# Side-chain substitutions in a minibinder against an archaeal dITP/XTP pyrophosphatase

The starting design was a 68-residue minibinder that laid three helices against an archaeal dITP/XTP pyrophosphatase.

Target sequence: MIIVTHNQHKYMEYEEIFSRKGIELEWFNYEYPELQSENLNEIVEFSLKAVSKILNRPFFLEDTGLFIDSLNGFPGPYSSYVQEKIGNPGILKLMEGKVDRRSRFISIIGYYDGKNFHYFEGILNGYISDSIRGSNGFGYDPIFIPENGERTLAEMSLVEKNSISHRRKALEKFMEFLKNSMESIK

Starting binder sequence: SLEDETAAEARAFHDQLQGAESDAGKREAIAAMARFRRKHGVTPDQFFDKLRDYIEELDAREGRRRRR

The two are predicted to dock like this:
């Protein structure tokens, strides 16, 4: 299976899961153009179309956003830009005085099977922390506390994070699809 | 200049997102940012650079007050 991403952290998270399933994961390290949209599905579709023009093999890619309820879903699809420019301190600045700290990570896996595009969603609900905690993971992990937990994702090991992550949840749906498609060929 | 206009829009965006009491006001902040960027050809990187500058300015003001 091929993953297309320029994000080494995303590759490492997927590699940990694929390795435990005994499935070989090939990394196509490529920075594809990103559509400016408020819709993650539109961004993923654009990315699939762009990559399918240069890679004539089945592949998947993924886009993730952090959605904060008290910020009306911001940063959402802008999550990577916002993380790069204002970081976790900037998000906590926007969250000053907010009582409602509910948030969620949403990942969309886009899969090109050589002919058609397929989409799989994973959601991790949680809360924005009051401070930056932990040094593991990447991105917004130091300020995101999964529901039913007290630690940020950055206070967890890779394996612990992957046991509950939005990426794992999206990937499980994708893997189920692949199994059903292989059975249908028979 | 477009740079000055982008900085002003980023300040308005921040203040509306943080200060708005309604979901409608927050939705308008996000929609206004998107409309401004599309109208003027401003990339997300350019817009959020100006947001960063404003947040740093606000932190600097707070830091100065706490030293008194």
């Amino acid at each position: 299976m091929i993953i297309v991403t320029h994000n080494q952290h995303k590759y490492m998270e997927y590699e940990e899961i694929f390795s435990r399933k005994g499935i070989e994961l090939e990394w196509f390290n490529y920075e594809y153009p990103e559509l400016q949209s408020e819709n993650l599905n539109e961004i993923v579709e654009f990315s699939l179309k762009a990559v399918s023009k240069i890679l004539n093999r089945p592949f998947f890619l993924e886009d993730t956003g952090l959605f904060i309820d008290s910020l009306n879903g911001f940063p959402g699809p802008y999550s990577s830009y916002v993380q790069e420019k204002i970081g976790n301190p900037g998000i906590l600045k926007l969250m000053e005085g907010k009582v409602d700290r509910r948030s969620r990570f949403i990942s969309i896996i886009g899969y090109y099977d050589g002919k058609n595009f397929h989409y799989f969603e994973g959601i991790l609900n949680g809360y924005i922390s009051d401070s930056i905690r932990g040094s593991n993971g990447f991105g917004y992990d130091p300020i995101f506390i999964p529901e039913n937990g007290e630690r940020t994702l950055a206070e967890m090991s890779l394996v612990e994070k992957n046991s509950i992550s939005h990426r794992r949840k999206a990937l499980e749906k994708f893997m189920e699809f692949l199994k059903n498609s292989m059975e249908s060929i028979k | 200049s477009l740079e000055d206009e982008t900085a002003a829009e980023a300040r308005a965006f921040h203040d509306q997102l943080q200060g708005a009491e309604s979901d409608a006001g927050k939705r308008e902040a996000i929609a206004a940012m998107a409309r401004f960027r599309r109208k003027h050809g401003v990339t997300p990187d350019q817009f959020f650079d100006k947001l960063r500058d404003y947040i740093e300015e606000l932190d600097a003001r707070e830091g100065r007050r706490r030293r008194r």

Binder helices 1 and 2 met the target loop bearing L71, N72 and F74, with helix 1 also reaching L94 and K98. Helix 3 ran along the target's helical surface from Y78 to K93. All structures and outcomes were computed, not measured. Each mutant was built on and compared with the current lead, initially the starting design.

## L to M at position 17

Binder L17, in helix 1, rested on target L71 and F74 and made a backbone hydrogen bond to K98. Carrying methionine, the binder was predicted to bind like the current lead, which was retained. Methionine preserved these contacts, suggesting that a flexible hydrophobic chain could substitute for leucine.

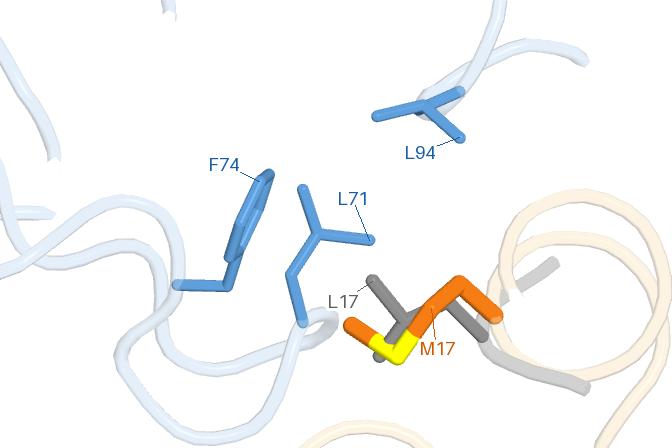
L to M at position 17 beside target L71, F74 and L94, with the old side chain gray, the new one orange and target residues blue. In every panel, a dashed line is a polar contact in that particular model; the description keeps to bonds found in a majority of the models.

## F to Y at position 13

Binder F13, in helix 1, lay against target F74. The predicted verdict on tyrosine was greatly reduced binding. The mutant could not be placed reliably, so its contacts were unknown; the added hydroxyl may have been poorly accommodated at a nonpolar contact.

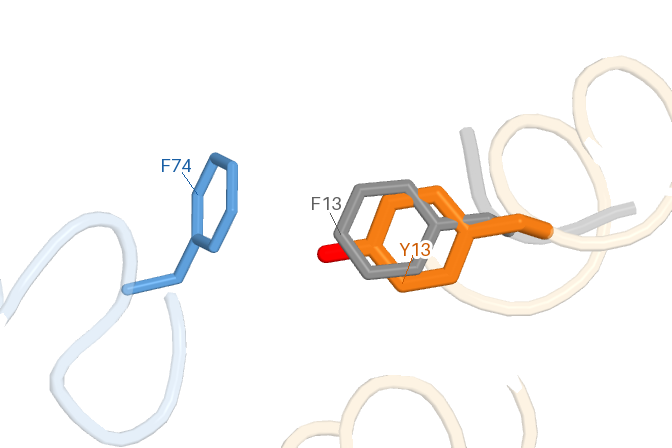
F to Y at position 13, superposed on the earlier design's pose, with target F74.

## I to F at position 30

Binder I30, in helix 2, touched target N72. Given phenylalanine, the mutant was expected to fall short of the current lead in binding. The ring additionally reached F74, but binder R27 lost N72, possibly because the extra bulk shifted the helix.

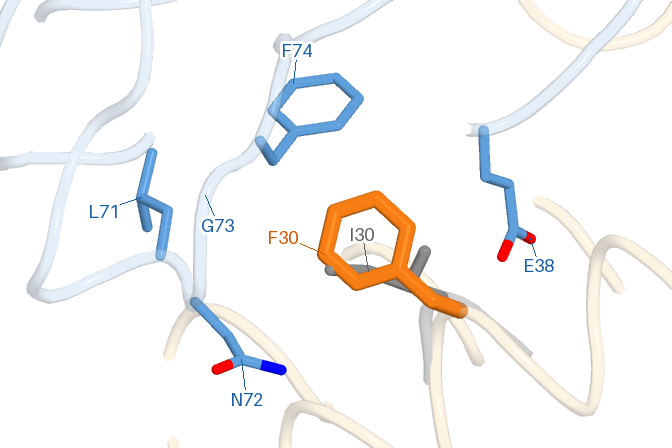
I to F at position 30, with target E38, L71, N72, G73 and F74.

## K to T at position 26

Binder K26, in helix 2, contacted target S70 and N72, hydrogen-bonded to the S70 backbone and sat near the similarly charged K98. Carrying threonine, the binder was predicted to bind better and became the current lead. T26 settled against L71, while binder L17 reached L94 and A20 gained a backbone hydrogen bond to K98. Removing a long, positive side chain probably eased repulsion and let helix 1 approach.

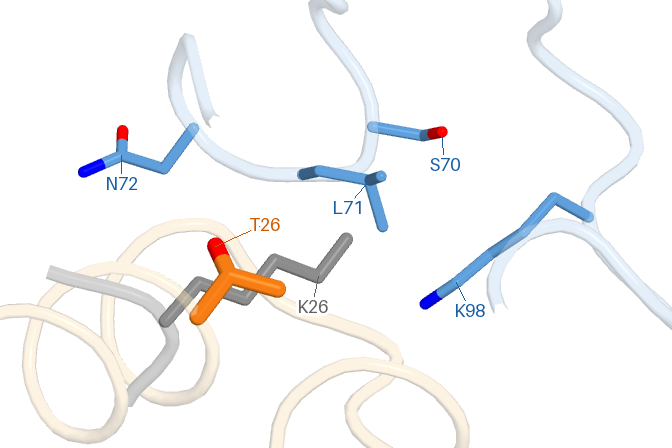
K to T at position 26, with target S70, L71, N72 and K98.

## L to F at position 17

Binder L17 now touched target L71, F74 and L94. The computed verdict on phenylalanine was much weaker binding. The ring kept those partners, but binder Q18 lost its backbone hydrogen bond to K98 and gained one to the L94 backbone. A rigid ring may have displaced the end of helix 1.

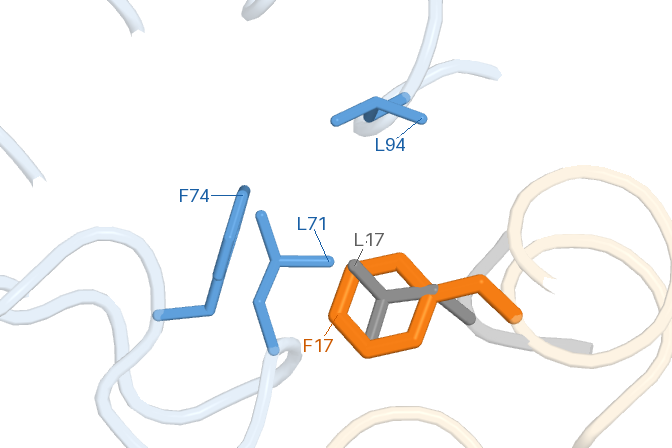
L to F at position 17, with target L71, F74 and L94.

## A to R at position 34

Binder A34, in helix 2, only grazed target E38 and Y78. Given arginine, the mutant was expected to roughly equal the current lead in binding, and it was not carried forward. R34 formed a salt bridge with E38 and a hydrogen bond to Y78, whose benefit may have been offset by desolvating and immobilizing the side chain.

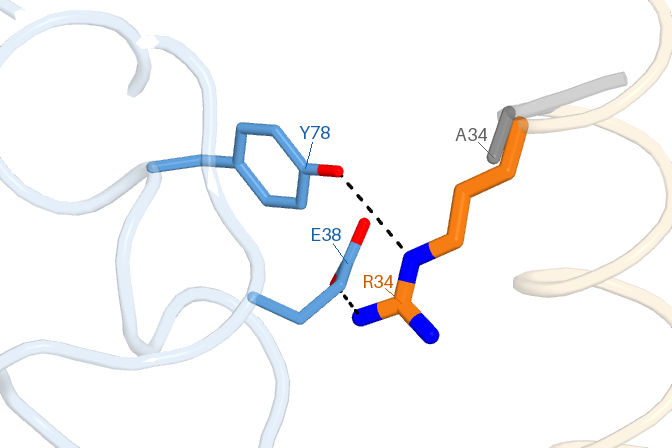
A to R at position 34, with target E38 and Y78.

## T to A at position 26

Binder T26 leaned on target L71. Carrying alanine, the binder was predicted to bind about as well as the current lead, so threonine stayed. A26 touched L71 and N72, and binder R27 also reached N72. The earlier gain therefore probably came from removing lysine, with threonine's hydroxyl adding little.

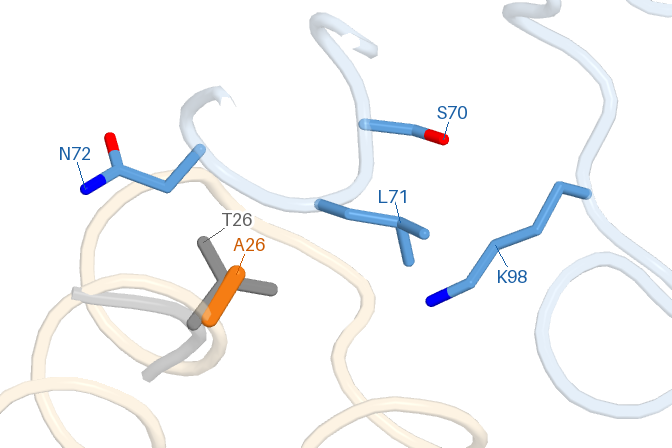
T to A at position 26, with target S70, L71, N72 and K98.

## F to Y at position 48

Binder F48, in helix 3, nestled among target F74, Y78, Y81, V82 and K85. The predicted verdict on tyrosine was sharply reduced binding. Y48 lost Y78 and Y81; binder M33 and R37 also lost Y78, and I30 lost F74. This largely nonpolar pocket apparently could not take a hydroxyl without disturbing neighboring contacts.

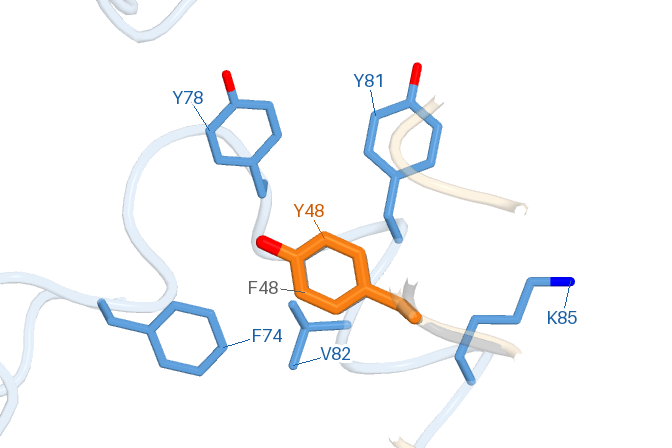
F to Y at position 48, with target F74, Y78, Y81, V82 and K85.

## Q to F at position 18

Binder Q18, in helix 1, touched target L94, hydrogen-bonded to the K93 backbone and made a backbone hydrogen bond to K98. Given phenylalanine, the mutant was expected to fall far short of the current lead in binding. F18 contacted L94 and E96 and kept the K98 bond, but lost the K93 bond, probably an important role of the glutamine amide.

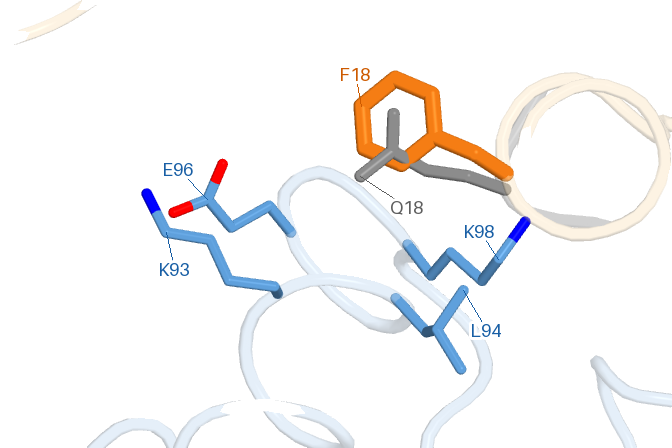
Q to F at position 18, with target K93, L94, E96 and K98.

## I to F at position 55

Binder I55, in helix 3, sat against target I86 and K93. Carrying phenylalanine, the binder was predicted to bind much worse than the current lead. The ring additionally reached G90 and L94, so these extra contacts may have reflected crowding against the target helix.

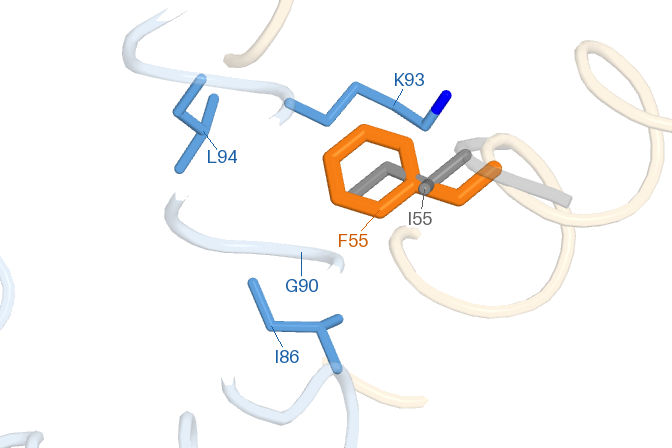
I to F at position 55, with target I86, G90, K93 and L94.

## R to E at position 52

Binder R52, in helix 3, lay alongside target K85 despite their shared positive charge. The computed verdict on glutamate was greatly weakened binding. E52 still touched K85 but formed no salt bridge, so charge reversal brought no new pairing. The contacts did not explain the size of the loss.

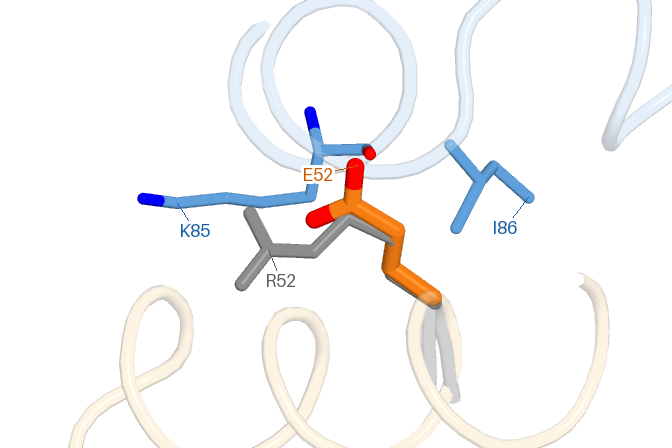
R to E at position 52, with target K85 and I86.

## L to I at position 17

Binder L17 bridged target L71, F74 and L94. Given isoleucine, the mutant was expected to trail the current lead in binding by a wide margin. I17 lost all these contacts, keeping only its backbone hydrogen bond to K98, and binder Q18 lost its own bond to K98. Branching next to the backbone probably denied isoleucine the reach of leucine or methionine.

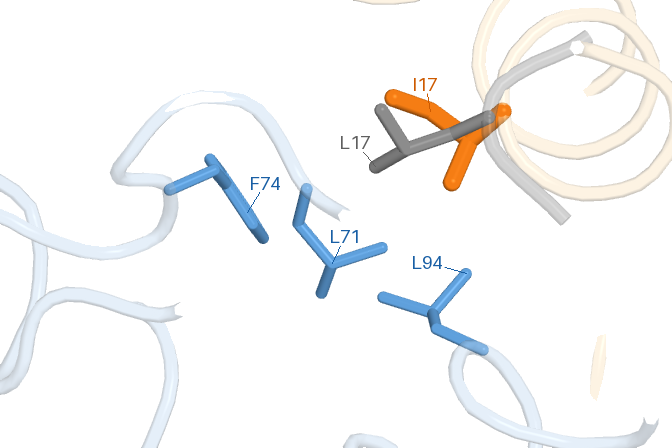
L to I at position 17, with target L71, F74 and L94.

## R to L at position 52

Binder R52 again provided the starting point, lying against target K85. Carrying leucine, the binder was predicted to bind far worse than the current lead. L52 left K85 for I86. Both replacements removed the like-charge pairing, so arginine's length or guanidinium group presumably contributed something the contacts did not reveal.

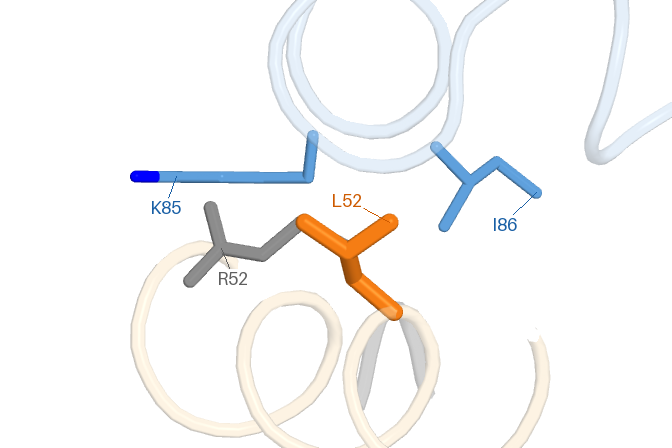
R to L at position 52, with target K85 and I86.

## I to S at position 55

Binder I55 covered target I86 and K93. The predicted verdict on serine was reduced binding. S55 only brushed I86, G90 and K93, and binder E62 lost its salt bridge with K93. Taken with the phenylalanine mutant, this suggested a site suited to a medium-sized hydrophobic residue.

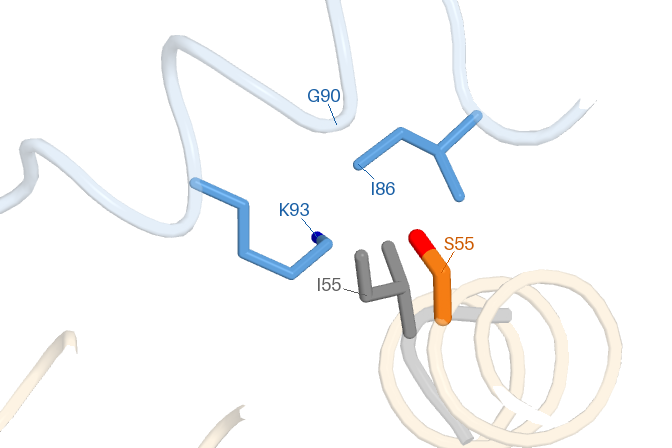
I to S at position 55, with target I86, G90 and K93.

## H to F at position 14

Binder H14, in helix 1, touched target L94. Given phenylalanine, the mutant was expected to surpass the current lead in binding, and it became the new lead. F14 contacted both L94 and K93, while binder I55 lost K93. A nonpolar ring probably suited leucine and the aliphatic stem of lysine better than the polar imidazole had.

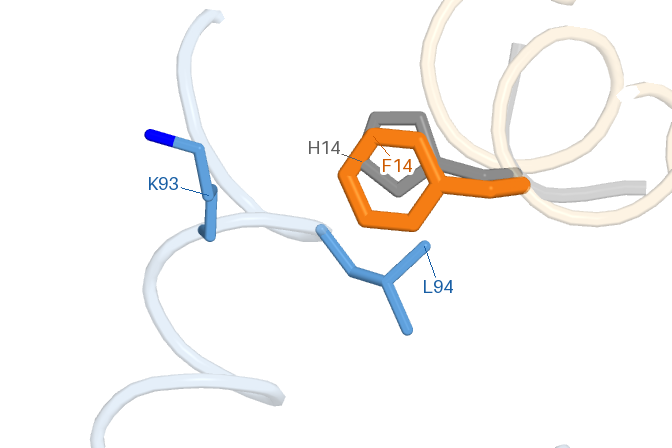
H to F at position 14, with target K93 and L94.

## I to F at position 30, with T26 and F14

In this background, binder I30 already touched target N72 and F74. Carrying phenylalanine, the binder was predicted to bind far worse than the current lead. F30 gained no partner, and binder L17 lost L71, again suggesting that the ring crowded this loop.

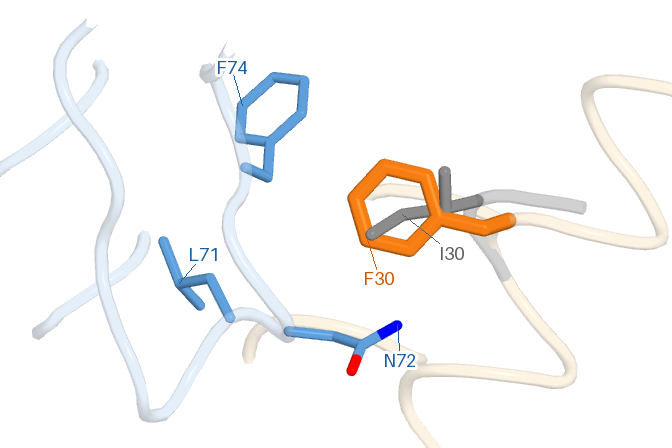
I to F at position 30, with target L71, N72 and F74.

## Final design and target preferences

The best design combined K to T at position 26 with H to F at position 14. Its interface was modeled with confidence, and it was predicted to bind far better than the starting design.

Final binder sequence: SLEDETAAEARAFFDQLQGAESDAGTREAIAAMARFRRKHGVTPDQFFDKLRDYIEELDAREGRRRRR

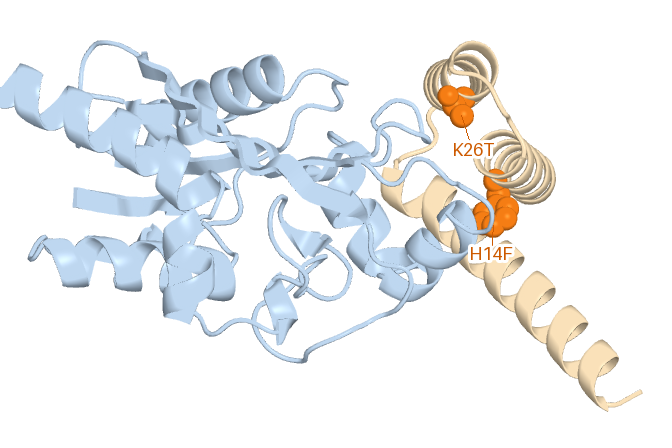
The final complex, with the target pale blue, the binder pale orange and side chains differing from the start as orange spheres.

The predictions favored a closely fitted hydrophobic core: binder F48 among target F74, Y78, Y81 and V82, F13 against F74, and F14 against K93 and L94. They favored leucine or methionine at binder position 17, isoleucine at 30 and 55, and a small, uncharged residue at 26. Among polar binder residues, Q18 and R52 were preferred to the replacements tried. Salt bridges from binder D49 to target K85, and from D59 and E62 to K93, persisted but were not tested directly.

The predictions disfavored tyrosine at binder positions 13 and 48, phenylalanine at 17, 18, 30 and 55, isoleucine at 17, serine at 55, glutamate or leucine at 52, and lysine at 26 near target K98. Overall, they favored side chains matched to the local shape and polarity, since extra contacts alone did not ensure a gain.